Redesigning a minibinder against a BC1872 family protein

The target is a BC1872 family protein from Paenibacillus motobuensis.

Target sequence: MNRDQIIAKWDGMTPRERDAWVAEDVFGWGAARIKNARIAWELGVCGAETVPYYTTDISAAWAVIEKAEWSAKINYARTNTCANFHRNGWAQFDVHRPTAPEAICLAAIFAKISTVEGAE

Starting binder: QMPFDLPDGGILSIEIDPDKNVTLEVSADGDSYSESYNLDEADEDLSTPAARMRRLRRVVRRVIRRFRRRR

Predicted starting complex, target first:
Amino acid sequence: MNRDQIIAKWDGMTPRERDAWVAEDVFGWGAARIKNARIAWELGVCGAETVPYYTTDISAAWAVIEKAEWSAKINYARTNTCANFHRNGWAQFDVHRPTAPEAICLAAIFAKISTVEGAE
Amino acid sequence: QMPFDLPDGGILSIEIDPDKNVTLEVSADGDSYSESYNLDEADEDLSTPAARMRRLRRVVRRVIRRFRRRR
């Protein structure tokens, strides 16, 4: 996937779909685990595992930063956040989103996809 | 959004590297103030994600407060 394709996919998702993408690509959740967590939530199962609200909760988004093997830089302003993940002089694609959780998560998706493609 | 009281036109920059160094900087109008700390060398127990987030929030508030006092 190139960057334009990632952005287009992201823009077509709901916040919960974005959270699931982060769980899968950044944290390695399998599809069955994600499906089971969604079903348990819909049924109101007490104490059931849920996909964290990575893209809307800054505390959850912080786990994304800590999971990454790259340096992370977040420039927070009142109405916009720019985030990137950076290593060893690698040219970075800055991600600009209205909130820090969204910017962090999308930047982590970019970093993760770049790492996989480079490992080939 | 982070719920911090930034000055008008202010930018809070947070950088975390793989060596666990955290650098925070507030800047506005050509002025800046920054502090750094290391998650593994802090003077408090940062072994849990919740503890690390509480530390970050506290340091961010302090950096913003100190930036404002210098102006």

All structures and binding effects here are computed estimates, and none has been tested by experiment.

What does F4I/S13H/M53S do to the starting binder? Its Phe4 grazes target Tyr76, its Ser13 hydrogen-bonds to target Asn75, and its helix residue Met53 rests against target Ile58 and Trp62.

Prediction: Computed binding goes down, so the starting binder remains the working design. Ile4 meets Tyr76, His13 keeps the hydrogen bond and reaches target Lys73, and Ser53 bonds to target Ser59. Losing methionine's hydrophobic contacts may outweigh these gains, though the swaps cannot be judged separately.

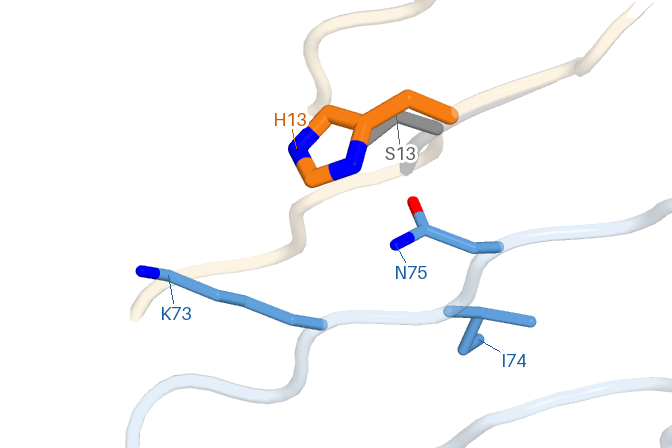
S13H beside target Lys73, Ile74 and Asn75, with the old side chain gray, the new one orange and target residues blue. Dashes in these pictures mark polar contacts in a single prediction; a bond that most other predictions lack is treated as absent in the text.

How does P7L/P18Y/L56F fare? In the binder's loops, Pro7 brushes target Arg78 and Pro18 sits against target Trp70 and Ser71. In its helix, Leu56 touches target Trp62.

Prediction: The predicted effect is negative. Leu7 makes no lasting contact, Tyr18 only skims the surface, and Phe56 stays on Trp62. Binder Met2 and Leu6 lose their backbone hydrogen bonds to the target, perhaps because removing Pro7 loosens their loop.

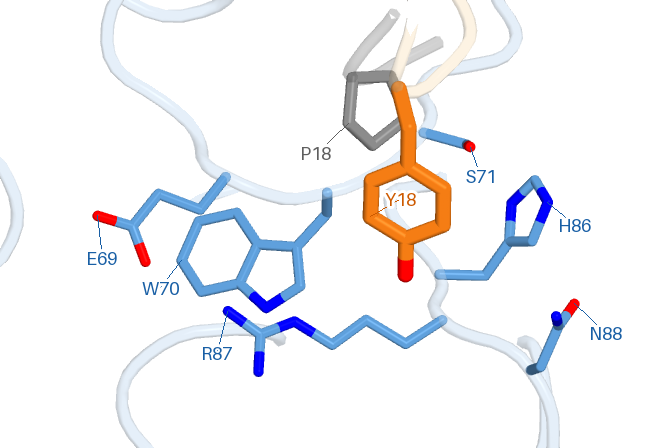
P18Y with target Glu69, Trp70, Ser71 and His86.

What about L6G/L56W? Binder Leu6 lies against target Tyr76 and Ala77 and makes a backbone hydrogen bond to target Arg78, while binder Leu56 meets target Trp62.

Prediction: The pair is predicted to weaken binding. Trp56 still touches Trp62, but Gly6 lets go, and the salt bridge from binder Asp8 to Arg78 disappears. Glycine, flexible and without a side chain, probably anchors this loop poorly.

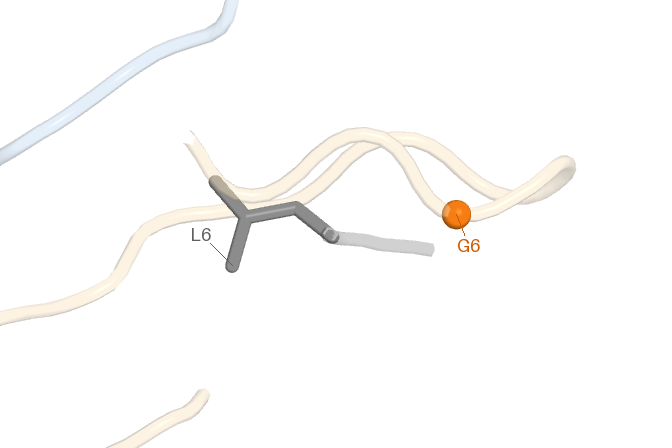
L6G, with the old binder overlaid on the new pose.

What follows from I11T/P49Q/M53V? Ile11, on the binder's first strand, touches target Asn75. On the binder's helix, Pro49 has no steady partner and Met53 covers target Ile58 and Trp62.

Prediction: Predicted affinity is about unchanged, and the swaps are not kept. Thr11 loses the Asn75 contact, Gln49 reaches target Trp62 and Ala63, and Val53 retains both of methionine's partners. Gains and losses may cancel.

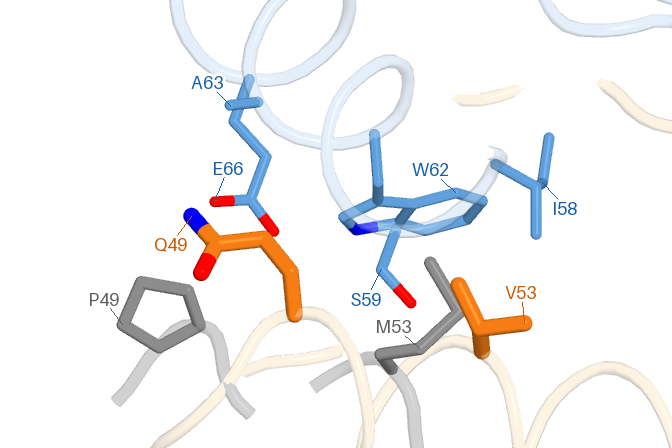
M53V and P49Q with target Ile58, Ser59, Trp62 and Ala63.

What if I11D/M53K puts charges where binder Ile11 meets target Asn75 and binder Met53 meets target Ile58 and Trp62?

Prediction: Predicted affinity falls. Both new residues make only glancing contact, and Lys53 leaves Trp62. Burying a charge is costly, so lysine is likely a poor match for that hydrophobic patch, although Asp11 may share the blame.

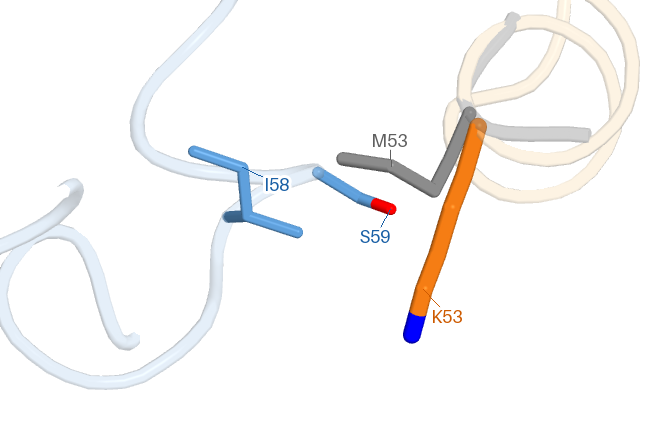
M53K near target Ile58 and Ser59, with the old binder overlaid on the new pose.

How does D8N/D17Y compare? Binder Asp8 forms a salt bridge with target Arg78, and binder Asp17, on the first strand, lightly touches target Ser71.

Prediction: Computed binding holds about level, and the working design stays as it is. Asn8 hydrogen-bonds to Arg78, Tyr17 remains peripheral, and binder Glu15 picks up target Lys73 and His86. A short neutral partner for the arginine seems tolerable, at least alongside those gains.

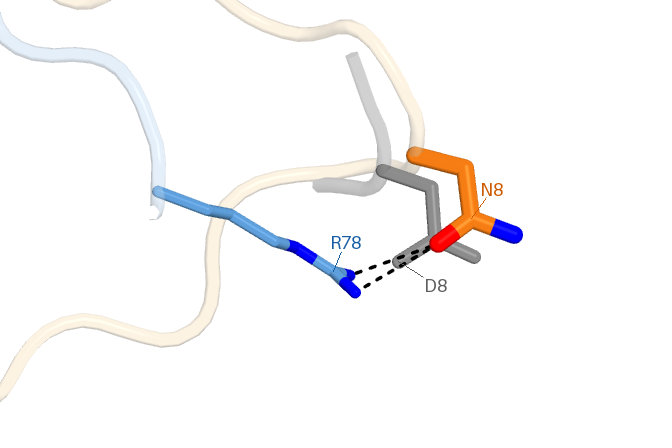
D8N beside target Arg78.

What would G10Q/L12R do? The binder's loop residue Gly10 skirts target Tyr76 and Ala77, while its strand residue Leu12 both leans on Tyr76 and pairs with its backbone.

Prediction: The predicted effect is negative. Gln10 finds no partner, Arg12 keeps only the backbone bond, and binder Met2 and Leu6 lose contacts. The new charge, or the loss of glycine's freedom to turn, may disturb the neighboring loop.

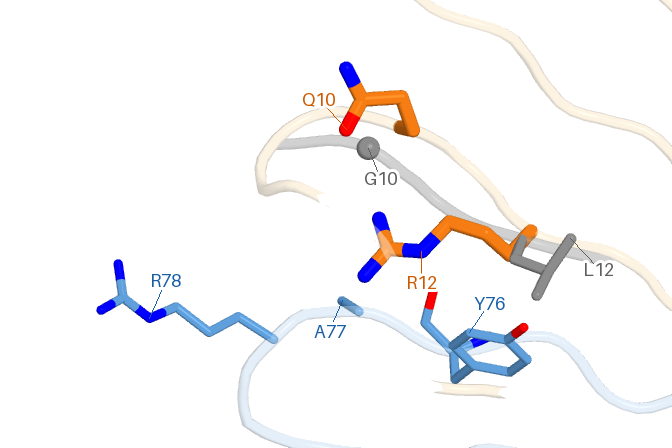
L12R and G10Q with target Tyr76, Ala77 and Arg78.

Where does I16R/P18S/R52L lead? Binder Ile16 touches target Trp62 and Ile65 and pairs with the backbone of target Ala72. Binder Pro18 rests on target Trp70 and Ser71, and binder Arg52 forms a salt bridge with target Glu66.

Prediction: Predicted affinity hardly moves, so nothing is carried forward. Arg16 keeps the backbone pairing and takes over the bridge to Glu66, Leu52 lies against Trp62 and Glu66, and Ser18 makes little contact. Apparently Glu66 can accept its positive partner from either position.

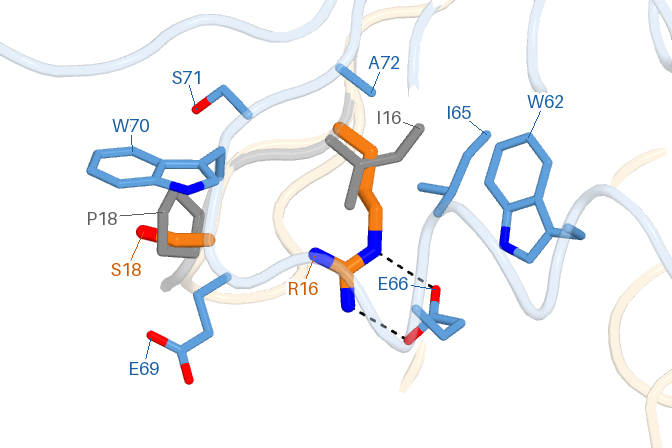
I16R and P18S with target Trp62, Ile65, Glu66, Trp70, Ser71 and Ala72.

And E15R/P18A? Binder Glu15 only brushes target Ala72 and Lys73, whereas binder Pro18 fits against target Trp70 and Ser71.

Prediction: Computed binding goes down. Arg15 adds no firm contact, and Ala18 gives up proline's packing. Since Ser18 also loses that packing in a round with no net cost, placing a positive charge near Lys73 may be part of the problem.

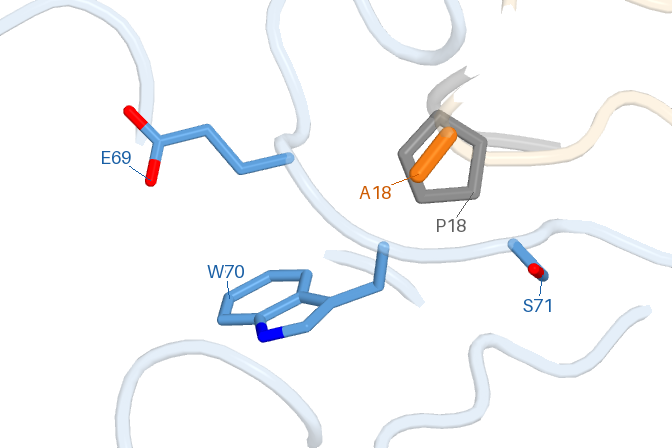
P18A near target Glu69, Trp70 and Ser71.

What happens with L6I/L56I, which changes only side-chain branching? Binder Leu6 contacts target Tyr76, Ala77 and Arg78, and binder Leu56 contacts target Trp62.

Prediction: Predicted affinity rises, and this becomes the working design. Ile6 keeps the Tyr76 contact and the backbone bond to Arg78, while Ile56 stays on Trp62. Binder Ile14, Glu15 and Pro18 gain contacts with target Tyr76, His86 and Glu69 respectively, though binder Met2 and Ile16 lose some. The new shapes may seat the strand better, but neither swap can be credited alone.

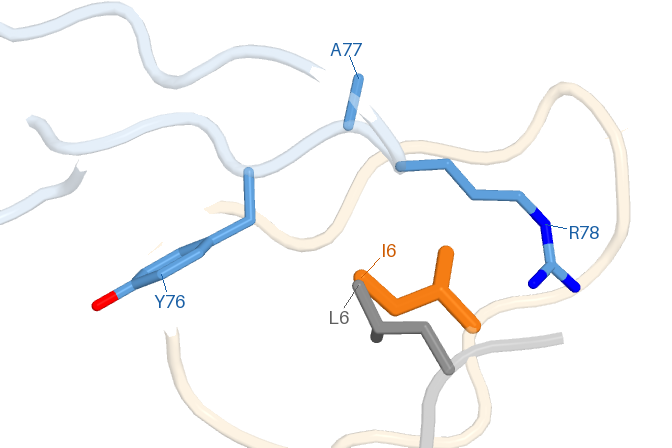
L6I with target Tyr76, Ala77 and Arg78.

What does M2Q/P3E/P49R do to this working design? Binder Met2 now touches target Tyr76, binder Pro3 has no steady contact, and binder Pro49 touches target Ala63.

Prediction: The swaps are predicted to strengthen binding, and all three are kept. Gln2 lies along target Tyr76 to Arg78 and hydrogen-bonds to target Thr81 and the backbones of target Ala77 and Asn80. Arg49 stretches across target Trp62, Ala63 and Glu66 and bonds to the backbone of target Ser59. Glu3 stays free. Long side chains with polar tips plausibly suit positions 2 and 49 because they can pack and hydrogen-bond at once.

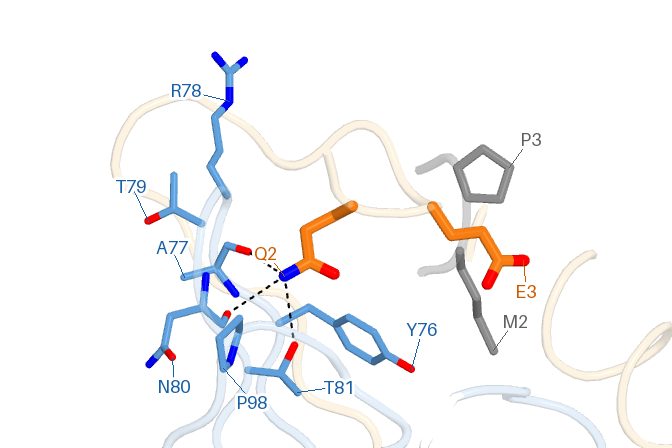
M2Q and P3E near target Tyr76 through Thr81, with the old binder overlaid on the new pose.

How about I6Y/D8Q? Binder Ile6 sits against target Ala77 and Arg78, with a backbone bond to the arginine, and binder Asp8 pairs with that arginine's charge.

Prediction: Computed binding goes down. Tyr6 keeps both neighbors, but Gln8 scarcely meets Arg78, and binder Gln2 loses its bonds to the target backbone. The bulky ring may displace the loop, and glutamine may be too long to engage Arg78 as aspartate and asparagine do.

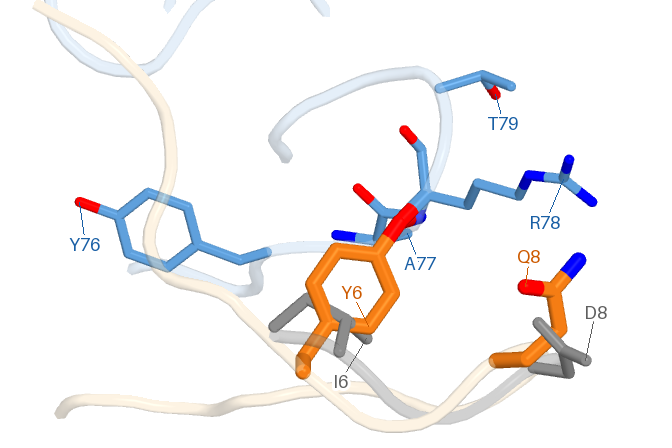
I6Y and D8Q with target Tyr76 through Thr79.

What comes of Q2Y/D5S? Binder Gln2 hydrogen-bonds to target Ala77, Asn80 and Thr81, while Asp5, in the same binder loop, has no regular partner.

Prediction: Predicted affinity falls. Neither new residue holds the target, and binder Ile6 no longer packs against target Arg78. The likeliest cause is that a rigid aromatic ring cannot reproduce the hydrogen bonds of glutamine's amide.

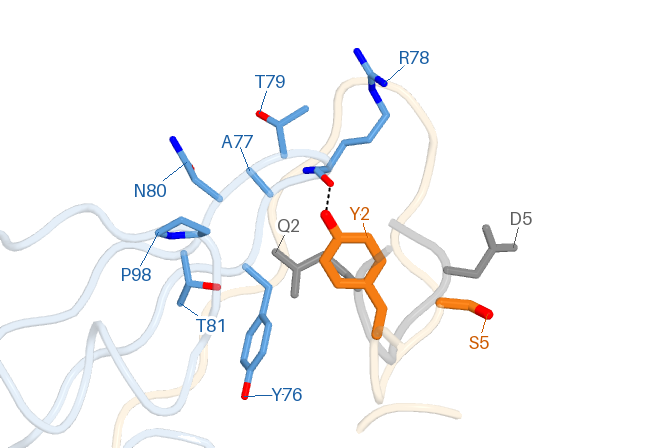
Q2Y and D5S near target Tyr76 through Thr81.

What is the effect of L12V/M53V? Binder Leu12 meets target Tyr76 through both side chain and backbone, and binder Met53 spans target Ile58, Ser59 and Trp62.

Prediction: The predicted effect is positive, and both valines join the working design. Val12 keeps just the backbone bond and Val53 just Trp62, while binder Ile6 regains Tyr76. These contacts do not readily explain the gain, though valine's preference for strands might help at position 12.

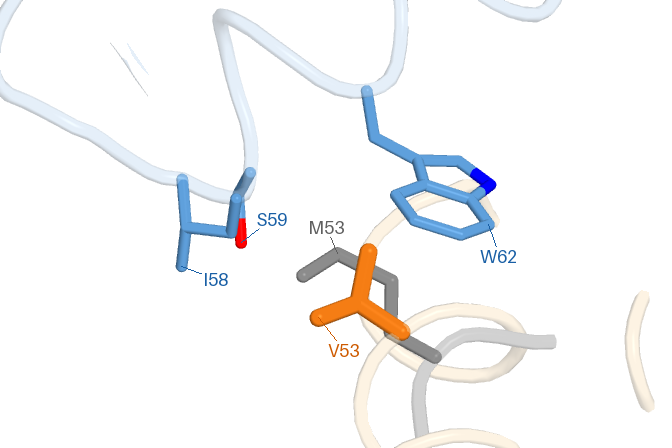
M53V beside target Ile58, Ser59 and Trp62.

How does the design respond to P7W/D8F/D17T? Binder Pro7 grazes target Arg78, binder Asp8 holds it through packing and a salt bridge, and binder Asp17 skims target Ser71.

Prediction: Computed binding goes down sharply. Trp7 lies against Arg78 and Thr17 remains marginal, but Phe8 has no stable contact and binder Gln2 loses target Tyr76 and Ala77. Aromatic bulk seems a poor substitute for a short polar partner to the arginine.

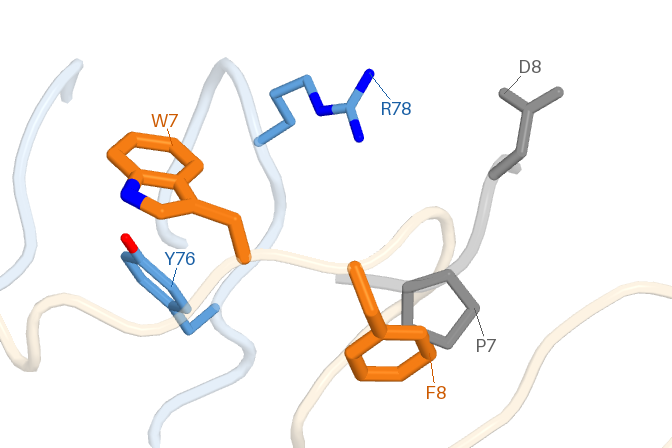
D8F and P7W near target Tyr76 and Arg78, with the old binder overlaid on the new pose.

What if the binder's helix takes R52G/R57Q? Its Arg52 forms the salt bridge with target Glu66, and its Arg57 just reaches target Ile58.

Prediction: This round is predicted to weaken binding. Gly52 loses contact, and Gln57 still only brushes Ile58. Unlike in the R52L round, no new arginine takes over the bridge, which may explain the difference. Glycine may also destabilize the helix.

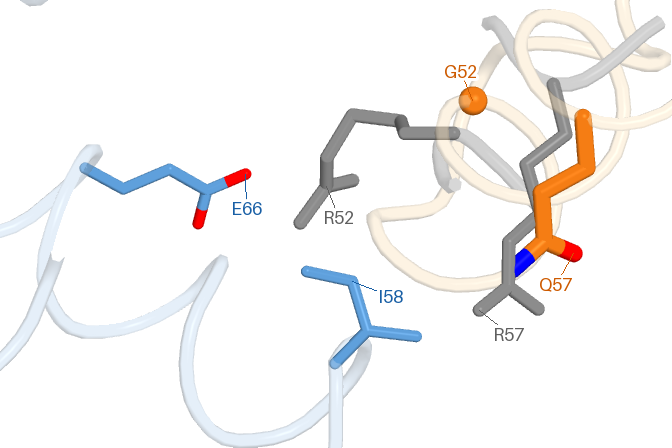
R57Q and R52G with target Ile58 and Glu66.

What should we expect from F4H/V53A? In the working design, the binder's loop residue Phe4 rests on target Tyr76, and its Val53 rests on target Trp62.

Prediction: Predicted affinity falls steeply. Ala53 still touches Trp62 and adds target Ser59, but His4 leaves Tyr76, and binder Gln2 loses target Ala77 and Arg78. Phenylalanine may brace the whole loop, although alanine's smaller surface could also matter.

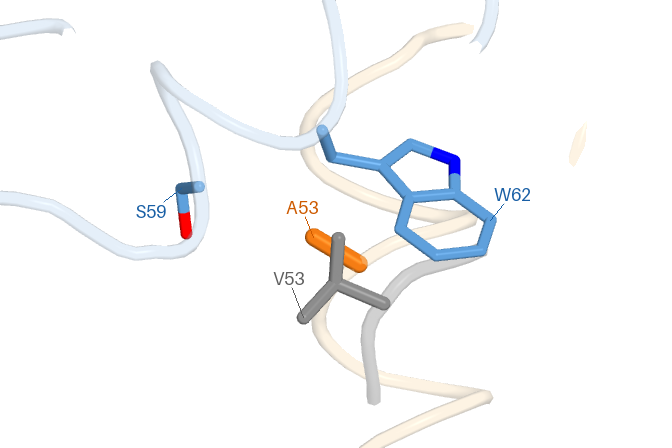
V53A beside target Ser59 and Trp62.

How does F4R/I56V turn out? It replaces binder Phe4, against target Tyr76, and binder Ile56, against target Trp62.

Prediction: The predicted effect is strongly negative. Val56 maintains its contact, but Arg4 does not, and binder Gln2 again slips from target Ala77 and Arg78. The repeated pattern suggests that this loop depends on a hydrophobic residue at position 4.

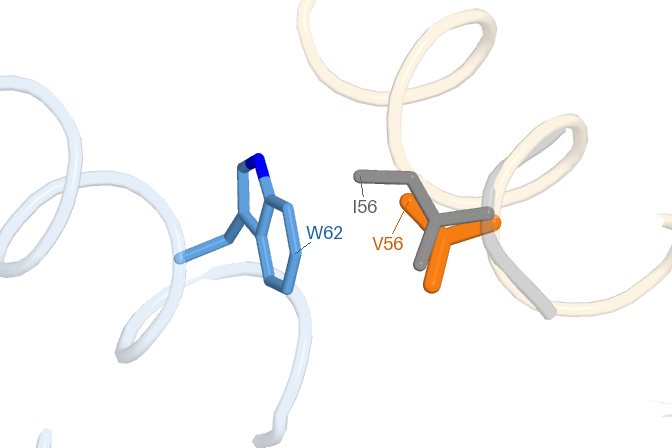
I56V beside target Trp62.

What about S13K/R49A? Binder Ser13 hydrogen-bonds to target Asn75, while binder Arg49 covers target Trp62 and Ala63 and bonds to the backbone of target Ser59.

Prediction: Computed binding goes down. Lys13 touches Asn75 without a hydrogen bond, and Ala49 hardly reaches Ser59. Lost hydrogen bonds at both sites and reduced cover of the target helix are plausible causes.

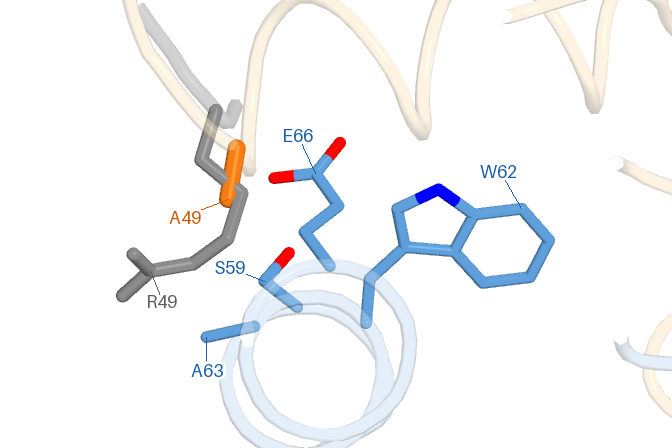
R49A with target Ser59, Trp62, Ala63 and Glu66.

The best design overall carries M2Q/P3E/L6I/L12V/P49R/M53V/L56I. Its interface is modeled with confidence, and its predicted binding is far stronger than that of the starting binder.

Final binder: QQEFDIPDGGIVSIEIDPDKNVTLEVSADGDSYSESYNLDEADEDLSTRAARVRRIRRVVRRVIRRFRRRR

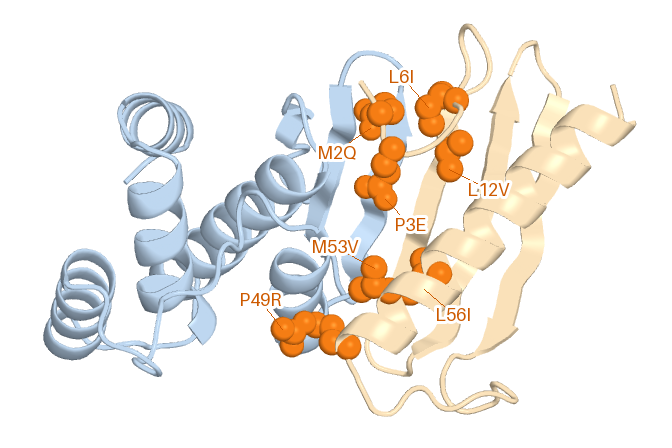
The final complex, with the target pale blue, the binder pale orange and side chains that differ from the start as orange spheres.

What, then, does this target want? The predictions favor a binder strand whose residues 12, 14 and 16 pair with the backbones of target Tyr76, Ile74 and Ala72. Valine and isoleucine suit those positions, with binder Ser13 and Glu15 between them hydrogen-bonding to target Asn75 and His86.

In the binder loop before that strand, they favor glutamine at 2 for its hydrogen bonds, phenylalanine at 4 and isoleucine at 6 against target Tyr76, and aspartate, or perhaps asparagine, at 8 facing target Arg78. In the binder helix, they favor valine at 53 and isoleucine at 56 against target Trp62, arginine at 49 along the target helix, and an arginine, here at 52, paired with target Glu66.

The largest predicted losses accompany histidine or arginine at binder position 4, or aromatic residues at 7 and 8. The predictions also discourage aromatics at 2, 6 and 56, glycine at 6 and 52, and polar or very small residues at 53. Because every round combines swaps, each of these preferences remains an inference.